# Editing a minibinder against a C40 family peptidase

The target is a C40 family peptidase from Peptostreptococcaceae.

Target sequence: SVNGVEGYVSTSYLSSTKPSTSGSSSSSSSNSSTSVSVDKVLDFAHQQLGKPYVWGAQGPNSFDCSGLIYYVYKNAANITLPRTSVEQSKFGTTVSKSNLKAGDLVFFDTNGPNNGAVSHVGIYAGEGQLIHASSSNKKIVKVNMETSYWNNTYVVAKRVL

Starting binder: MPEYKREADEVMEQGEGPKALYHMVMGVLKSDKYTPEEKRDLLNYVKKNYPYEYEKYVRKYLQ

Predicted complex (target, then binder):
């Protein structure tokens, strides 16, 4: 077999997903929270791990940073986000770093001294972890974002769900 | 090995953008988590182990 990617992408994720979505007790017509669960977004984001980084790409086979976000939210949540990280950083509800929850989008300025000019984005995966398309690793990776580097590049976080 | 030295090595391998070491170092220098001695130790470590990146991207912002 091929890459040793034998079970991570397949049915094992489906069986580990909580059977009850945390759907609200009210039948809501909210455009973002009733058609989607955080679990679906995270499961789908995890399925992209290891796929190549390609500038300008937005799936299914390769991504840049904001292309990953676009693809995951479109396919797992039926939410069409803006294509660029700058515009994505203006979408949704601003959340503080201390209130991050899984599924939130985290934006960084990585091009020079941090002046708040968004140049990178990832999906917060809970427990201090970030899933992002990494140009330096040339693929989608999951990393600990509670580091001096990520702290110094942090700009803003947005909740879409 | 101290956490900040491990992080410097990791960011040289996996950091985003051409100034990843700069961001890592400045994150440590701005933090209250580390003593002045630890901050100096980091600067000596990166100067010794990553001299090109230190001179090009880090030293400029310490002036």
């Amino acid at each position: 077999s091929v890459n040793g990617v034998e079970g991570y992408v397949s049915t094992s994720y489906l069986s580990s997903t909580k059977p009850s979505t945390s759907g609200s007790s009210s039948s809501s017509s909210s455009n973002s929270s009733t058609s989607v669960s955080v679990d679906k977004v995270l499961d789908f984001a995890h399925q992209q791990l290891g796929k190549p980084y390609v500038w300008g790409a937005q799936g299914p086979n390769s991504f840049d940073c904001s292309g990953l976000i676009y693809y995951v939210y479109k396919n797992a949540a039926n939410i069409t986000l803006p294509r660029t990280s700058v515009e994505q950083s203006k979408f949704g509800t601003t959340v503080s770093k201390s209130n991050l929850k899984a599924g939130d989008l985290v934006f960084f300025d990585t091009n020079g001294p941090n002046n708040g000019a968004v140049s990178h984005v990832g999906i917060y995966a809970g427990e201090g972890q970030l899933i992002h398309a990494s140009s330096s690793n040339k693929k989608i990776v999951k990393v600990n974002m509670e580091t001096s580097y990520w702290n110094n590049t942090y700009v803003v976080a947005k909740r879409v769900l | 090995m101290p956490e900040y030295k491990r992080e410097a090595d990791e960011v040289m391998e996996q950091g985003e953008g051409p100034k990843a070491l700069y961001h890592m170092v400045m994150g440590v220098l701005k933090s209250d988590k580390y003593t002045p001695e630890e901050k100096r130790d980091l600067l000596n470590y990166v100067k010794k182990n990553y001299p090109y990146e230190y001179e090009k991207y880090v030293r400029k912002y310490l002036q």

Every structure and every shift in binding described here is a computed prediction, not a measurement.

## Round 1: Glu16Asp and His23Tyr

The binder's loop residue Glu16 rests against the target's Thr110, His132, Ser134 and Trp150 and hydrogen-bonds to Ser134, Ser135, Ser136 and, through its own backbone, Tyr149. His23, on the binder's second helix, lies against the target's Pro113, Tyr149 and Thr153 and hydrogen-bonds to Asn152 and the Gly112 backbone.

With Glu16Asp and His23Tyr, predicted binding goes down, and the starting design remains the incumbent. The variant has no reliable docked position. Aspartate may be too short to reach the serines, or tyrosine too long for histidine's spot, but the effects cannot be separated.

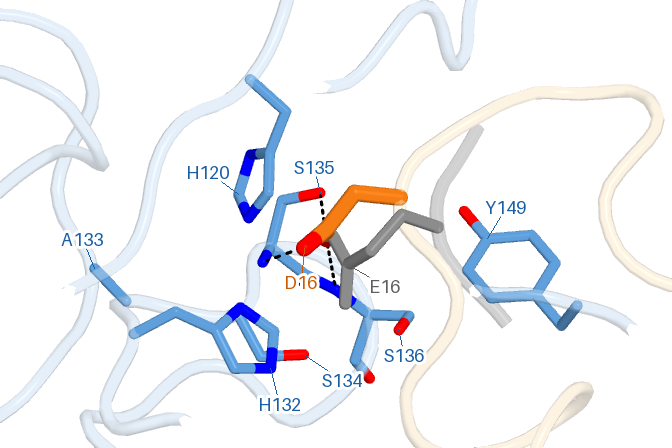
Glu16Asp near the target's His120, His132, Ser134, Ser135, Ser136 and Tyr149, with the old side chain in gray, the new one in orange and target residues in blue. In every panel, a dashed line is a polar contact in that particular model; the text follows the consensus of the predictions, so the two can differ.

## Round 2: His23Thr and Lys30Ser

The binder's His23 and Lys30, both on the second helix, each hydrogen-bond to the target's Asn152. The binder is altered by His23Thr and Lys30Ser, and its modelled grip loosens. Both edits are dropped.

No trustworthy complex emerges. The replacements are polar but short, so either or both might fail to reach Asn152.

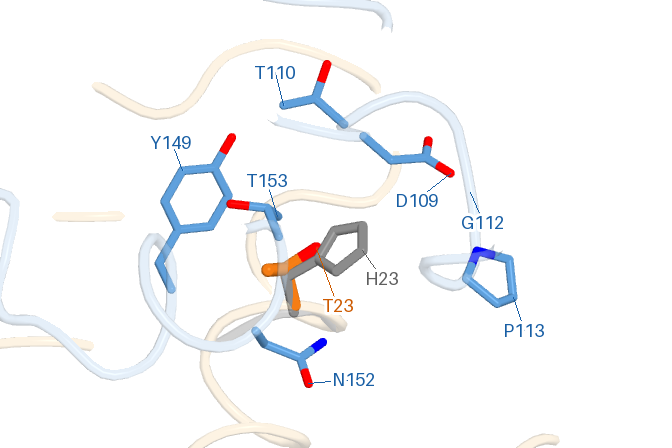
His23Thr, with the variant laid onto the earlier pose, near the target's Gly112, Pro113, Tyr149, Asn152 and Thr153.

## Round 3: Lys19Met

Lys19, in the binder's loop just before the second helix, leans on the target's Gly112. Versus the incumbent, Lys19Met is predicted to bind better, and it takes over.

Methionine keeps the Gly112 contact and adds the target's Pro113. Glycine and proline offer no charge for lysine to pair with, so a nonpolar side chain is probably a more natural partner.

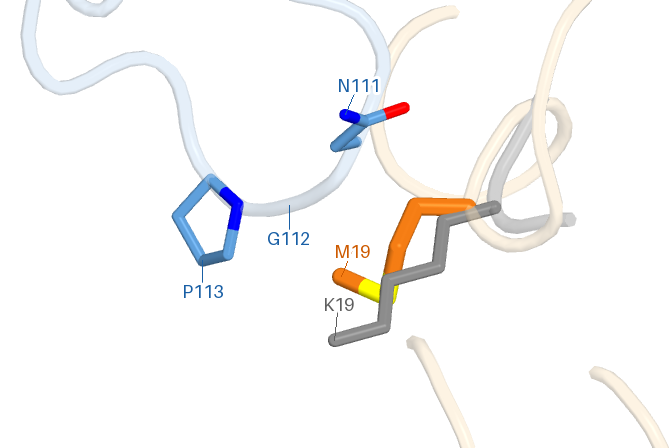
Lys19Met beside the target's Asn111, Gly112 and Pro113.

## Round 4: Glu7Leu

Glu7, on the binder's first helix, sits against the target's Thr147 and Ser148, hydrogen-bonding to the Ser148 side chain and the backbone of Ser148 and Tyr149. With Glu7Leu, computed binding falls sharply, and the edit is discarded.

The leucine variant cannot be placed with confidence. Ser148 and Tyr149 begin a target helix, and backbone NH groups at a helix's start typically welcome a carboxylate. Glutamate likely caps that helix, which a hydrocarbon cannot do.

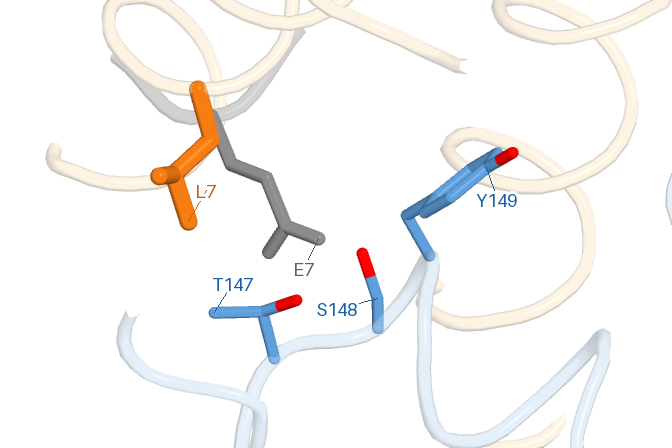
Glu7Leu next to the target's Thr147, Ser148 and Tyr149.

## Round 5: Glu7Val

The incumbent still has Glu7, with its hydrogen bonds to the target's Ser148 and Tyr149. Swapping it for valine loosens the predicted grip a great deal, so glutamate stays.

Again the docking is uncertain. Valine cannot accept hydrogen bonds with its side chain, and its branching near the backbone may also suit the binder's helix poorly.

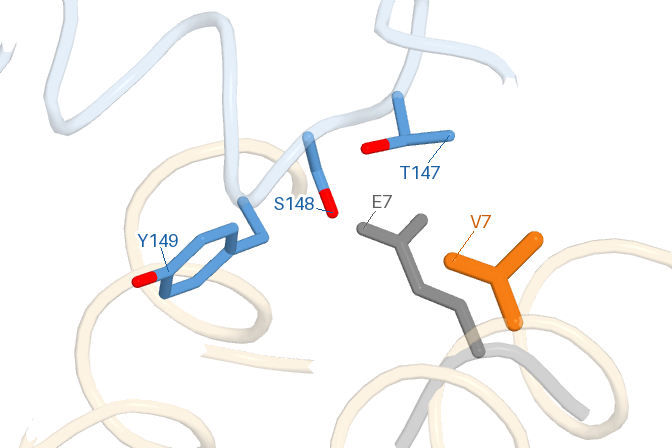
Glu7Val alongside the target's Thr147, Ser148 and Tyr149.

## Round 6: Glu16Leu and His23Ile

The binder's Glu16 bonds to the target's serines at 134 to 136. His23 bridges Gly112 and Asn152, and in this incumbent also touches the target's Asn114. Against the incumbent, Glu16Leu with His23Ile is expected to bind far worse, and neither edit is kept.

There is no dependable structure to inspect. Both edits remove side-chain hydrogen bonding, plausibly leaving polar target groups without partners, though how much each contributes is unknown.

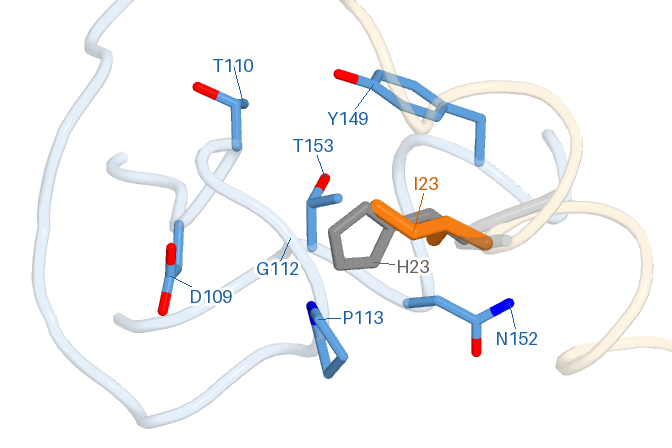
His23Ile among the target's Gly112, Pro113, Tyr149, Asn152 and Thr153.

## Round 7: Glu7Gly

This edit removes the binder's Glu7 side chain, which reaches the target's Thr147, Ser148 and Tyr149. Predicted binding drops steeply with Glu7Gly, and the incumbent stands.

The variant finds no convincing placement. Glycine has no side chain to clash, which suggests that the trouble with leucine and valine goes beyond crowding to the loss of glutamate's bonds. Glycine may weaken the binder's helix as well.

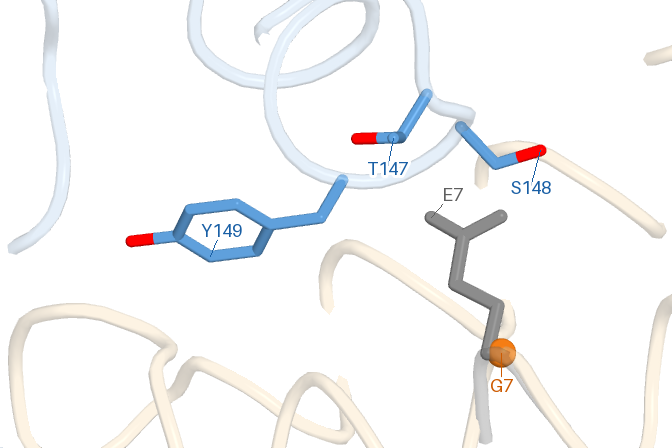
Glu7Gly by the target's Thr147, Ser148 and Tyr149.

## Round 8: Glu7Gln

Here an amide of similar shape replaces the binder's Glu7 carboxylate, which bonds to the target's Ser148 and Tyr149. The modelled grip loosens, though less than with the other edits here, and Glu7 is retained.

Glutamine still touches Thr147 and bonds to the Ser148 backbone, but loses the bonds to the Ser148 side chain and Tyr149 backbone. Being neutral, with one oxygen swapped for a hydrogen-bond donor, it seems to do only part of glutamate's job.

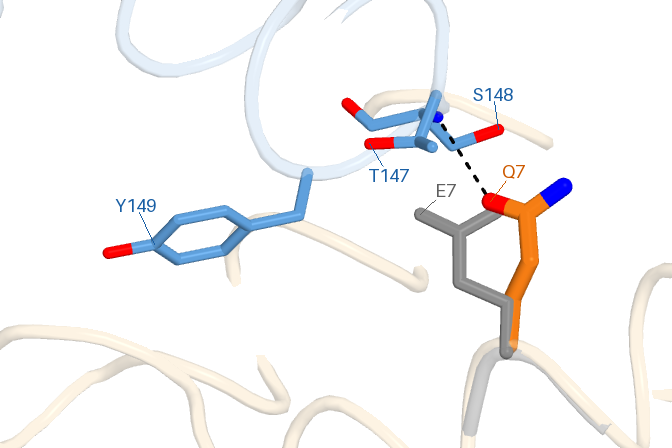
Glu7Gln facing the target's Thr147, Ser148 and Tyr149.

## Round 9: Met19Ile

The binder's Met19 lies across the target's Gly112 and Pro113. Compared with the incumbent, Met19Ile is predicted to bind better, and it is carried forward.

Isoleucine touches the same residues, so its own contacts do not explain the gain. Elsewhere, the binder's Pro18 now meets the target's Asn111, and Glu7 gains a hydrogen bond to Thr147. The stiffer, branched side chain may steady the loop and subtly reseat the binder.

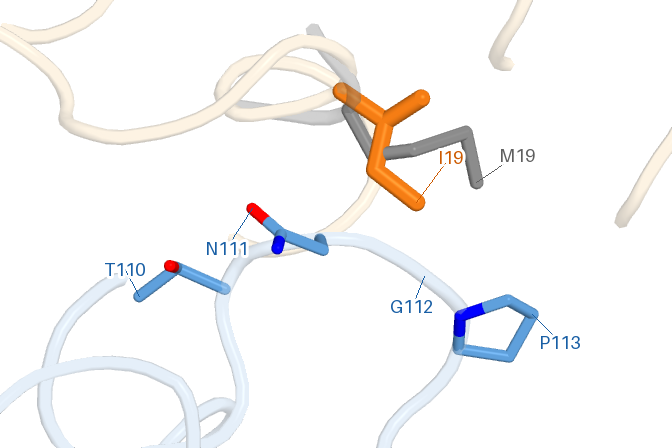
Met19Ile beside the target's Thr110, Asn111, Gly112 and Pro113.

## Round 10: Glu7Gln with Ile19 in place

In the new incumbent, Glu7 hydrogen-bonds to the target's Thr147 and the backbone of Ser148 and Tyr149. With Glu7Gln, computed binding goes down, and the edit is set aside.

Only the bond to the Ser148 backbone survives. A similar result on two backgrounds strengthens the inference that the carboxylate itself matters.

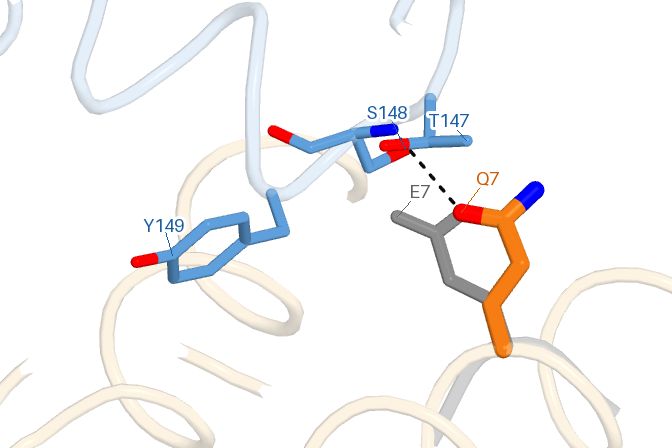
Glu7Gln near the target's Thr147, Ser148 and Tyr149.

## Round 11: Gly15Asp

Gly15 opens the binder's loop, and its backbone hydrogen-bonds to the target's Ser136. Changing it to aspartate greatly loosens the predicted grip, so the glycine remains.

The resulting complex is too uncertain to read. Glycine permits backbone angles that other residues find costly, and the turn may need them. Aspartate could also crowd Ser136 or repel the binder's neighboring Glu16.

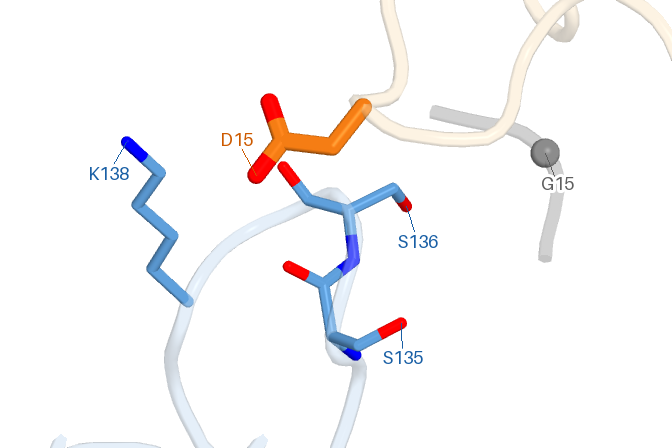
Gly15Asp, with the variant laid onto the earlier pose, near the target's Ser135, Ser136 and Lys138.

## Round 12: Glu13Lys and Gln14His

These positions end the binder's first helix. Glu13 has no lasting contact with the target, while Gln14 touches Asn137 and bonds through its backbone to Ser136. Versus the incumbent, Glu13Lys with Gln14His is expected to bind better, and the pair is adopted.

His14 keeps those contacts and adds a hydrogen bond to Asn137, while Lys13 just grazes Ser136. The new bond could help, as could a positive charge at the helix's C-terminal end, where it tends to be stabilizing. Neither edit is tested alone, so neither can claim the credit.

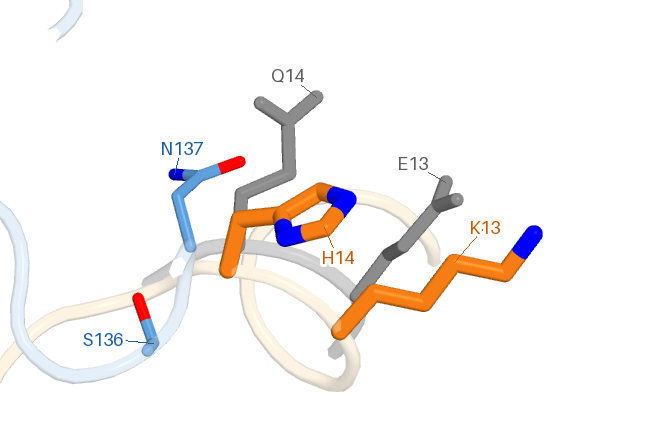
Gln14His and Glu13Lys beside the target's Ser136 and Asn137.

## Round 13: Gly17Phe

The binder's loop residue Gly17 only brushes the target's Thr110. With Gly17Phe, modelled binding falls a long way, and the incumbent holds.

No credible docking is found. A large ring may have no room beside Thr110, or losing glycine may distort the loop that presents Glu16. A residue with little contact can evidently still matter.

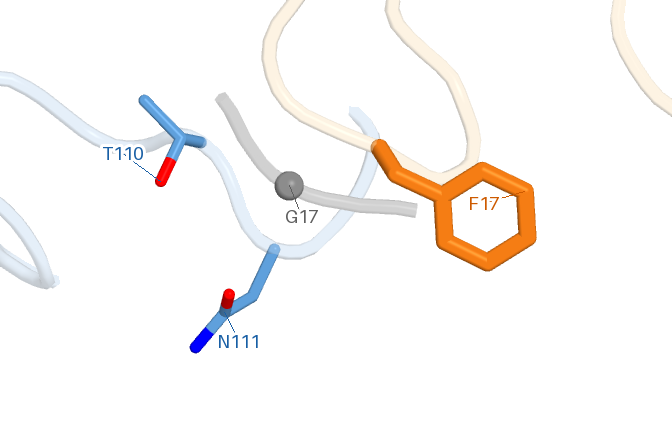
Gly17Phe near the target's Thr110 and Asn111.

## Round 14: His23Phe

The binder's His23 nestles among the target's Pro113, Asn114, Tyr149 and Thr153, bonding to Asn152 and the Gly112 backbone. Altered by His23Phe alone, the binder has a much looser predicted grip, and the edit is rejected.

Its position on the target becomes unreliable. Phenylalanine keeps a flat ring but is larger and lacks histidine's nitrogens, so the site probably needs a compact ring that can hydrogen-bond on both sides. That also fits the paired edits involving tyrosine, threonine and isoleucine.

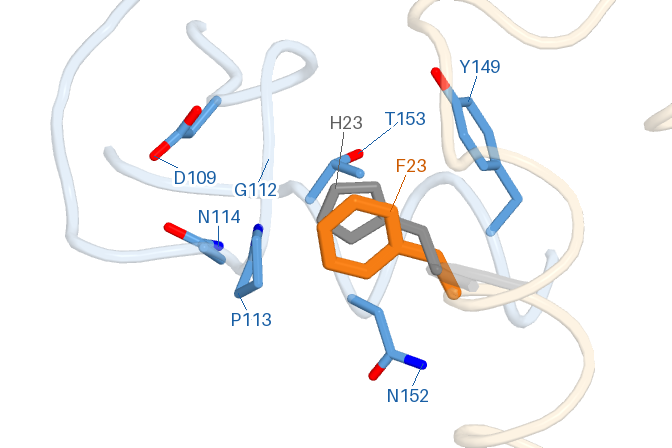
His23Phe among the target's Gly112, Pro113, Asn114, Tyr149, Asn152 and Thr153.

## Round 15: Met24Phe

Met24, on the binder's second helix, presses against the target's Tyr149. Relative to the incumbent, Met24Phe is predicted to bind worse, so methionine stays.

Phenylalanine keeps Tyr149 and adds the target's Ser148, but the binder's Glu7 loses its packing against Thr147 and Ser148 and its bond to the Ser148 backbone. The rigid ring appears to gain its contact by displacing a more valuable one.

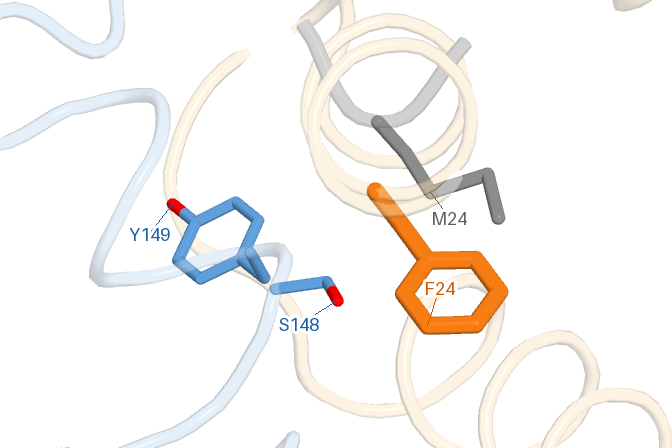
Met24Phe against the target's Ser148 and Tyr149.

## Round 16: Glu16Arg

The binder's Glu16 tucks against the target's Thr110, His120 and His132, with hydrogen bonds to Ser134, Ser135, Ser136 and Tyr149. With Glu16Arg, computed binding drops heavily, and the edit is not kept.

Arginine merely skims the target's Ser136 and Asn137. The disruption spreads: the binder's Val11 leaves Tyr149, His14 stops packing against Asn137, and Gly15 loses its bond to Ser136. A long, positive donor likely cannot fill a niche suited to a carboxylate. The earlier aspartate and leucine variants are consistent with this, although both also changed His23.

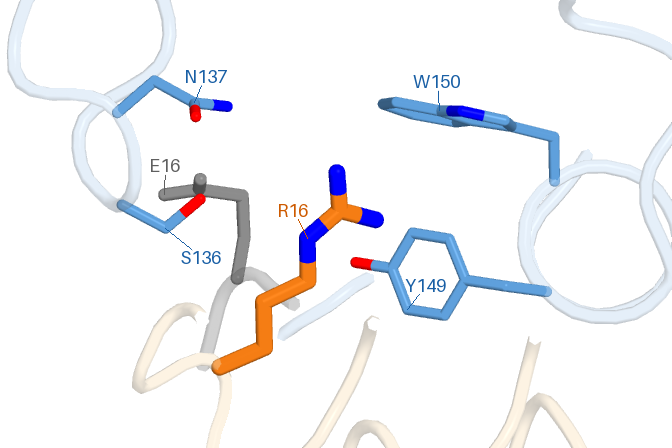
Glu16Arg, with the old binder laid onto the new pose, near the target's Ser136, Asn137, Tyr149 and Trp150.

## The final design: Glu13Lys, Gln14His and Lys19Ile

The best design overall comes from round 12. It is predicted to bind far better than the start, with a confidently modelled interface.

Final binder: MPEYKREADEVMKHGEGPIALYHMVMGVLKSDKYTPEEKRDLLNYVKKNYPYEYEKYVRKYLQ

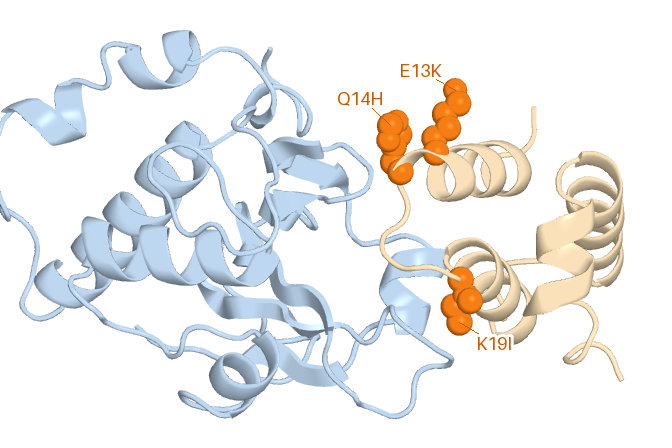
The whole final complex, with the target in pale blue, the binder in pale orange and side chains that differ from the start as orange spheres.

## What this target wants from a binder

The predictions favor three polar anchors on the binder. Glutamate at 7 meets the target backbone at Ser148 and Tyr149, and glutamine only partly substitutes. Glutamate at 16 engages the target's serines at 134 to 136. Histidine at 23 links the target's Gly112 to Asn152.

Around these, the models prefer nonpolar packing. Isoleucine at binder position 19 does better than methionine, which does better than lysine, against the target's Gly112 and Pro113. The binder's Val11, Ala20 and Met24 surround the target's Tyr149, and Tyr22 and Tyr61 touch Pro113, though of these only Met24 is tested. Lys13 and His14 are favored as a pair near the target's Ser136 and Asn137.

The predictions argue against making an anchor hydrophobic, putting arginine at 16, replacing the loop glycines with aspartate at 15 or phenylalanine at 17, and adding a rigid ring at 24 that may dislodge Glu7.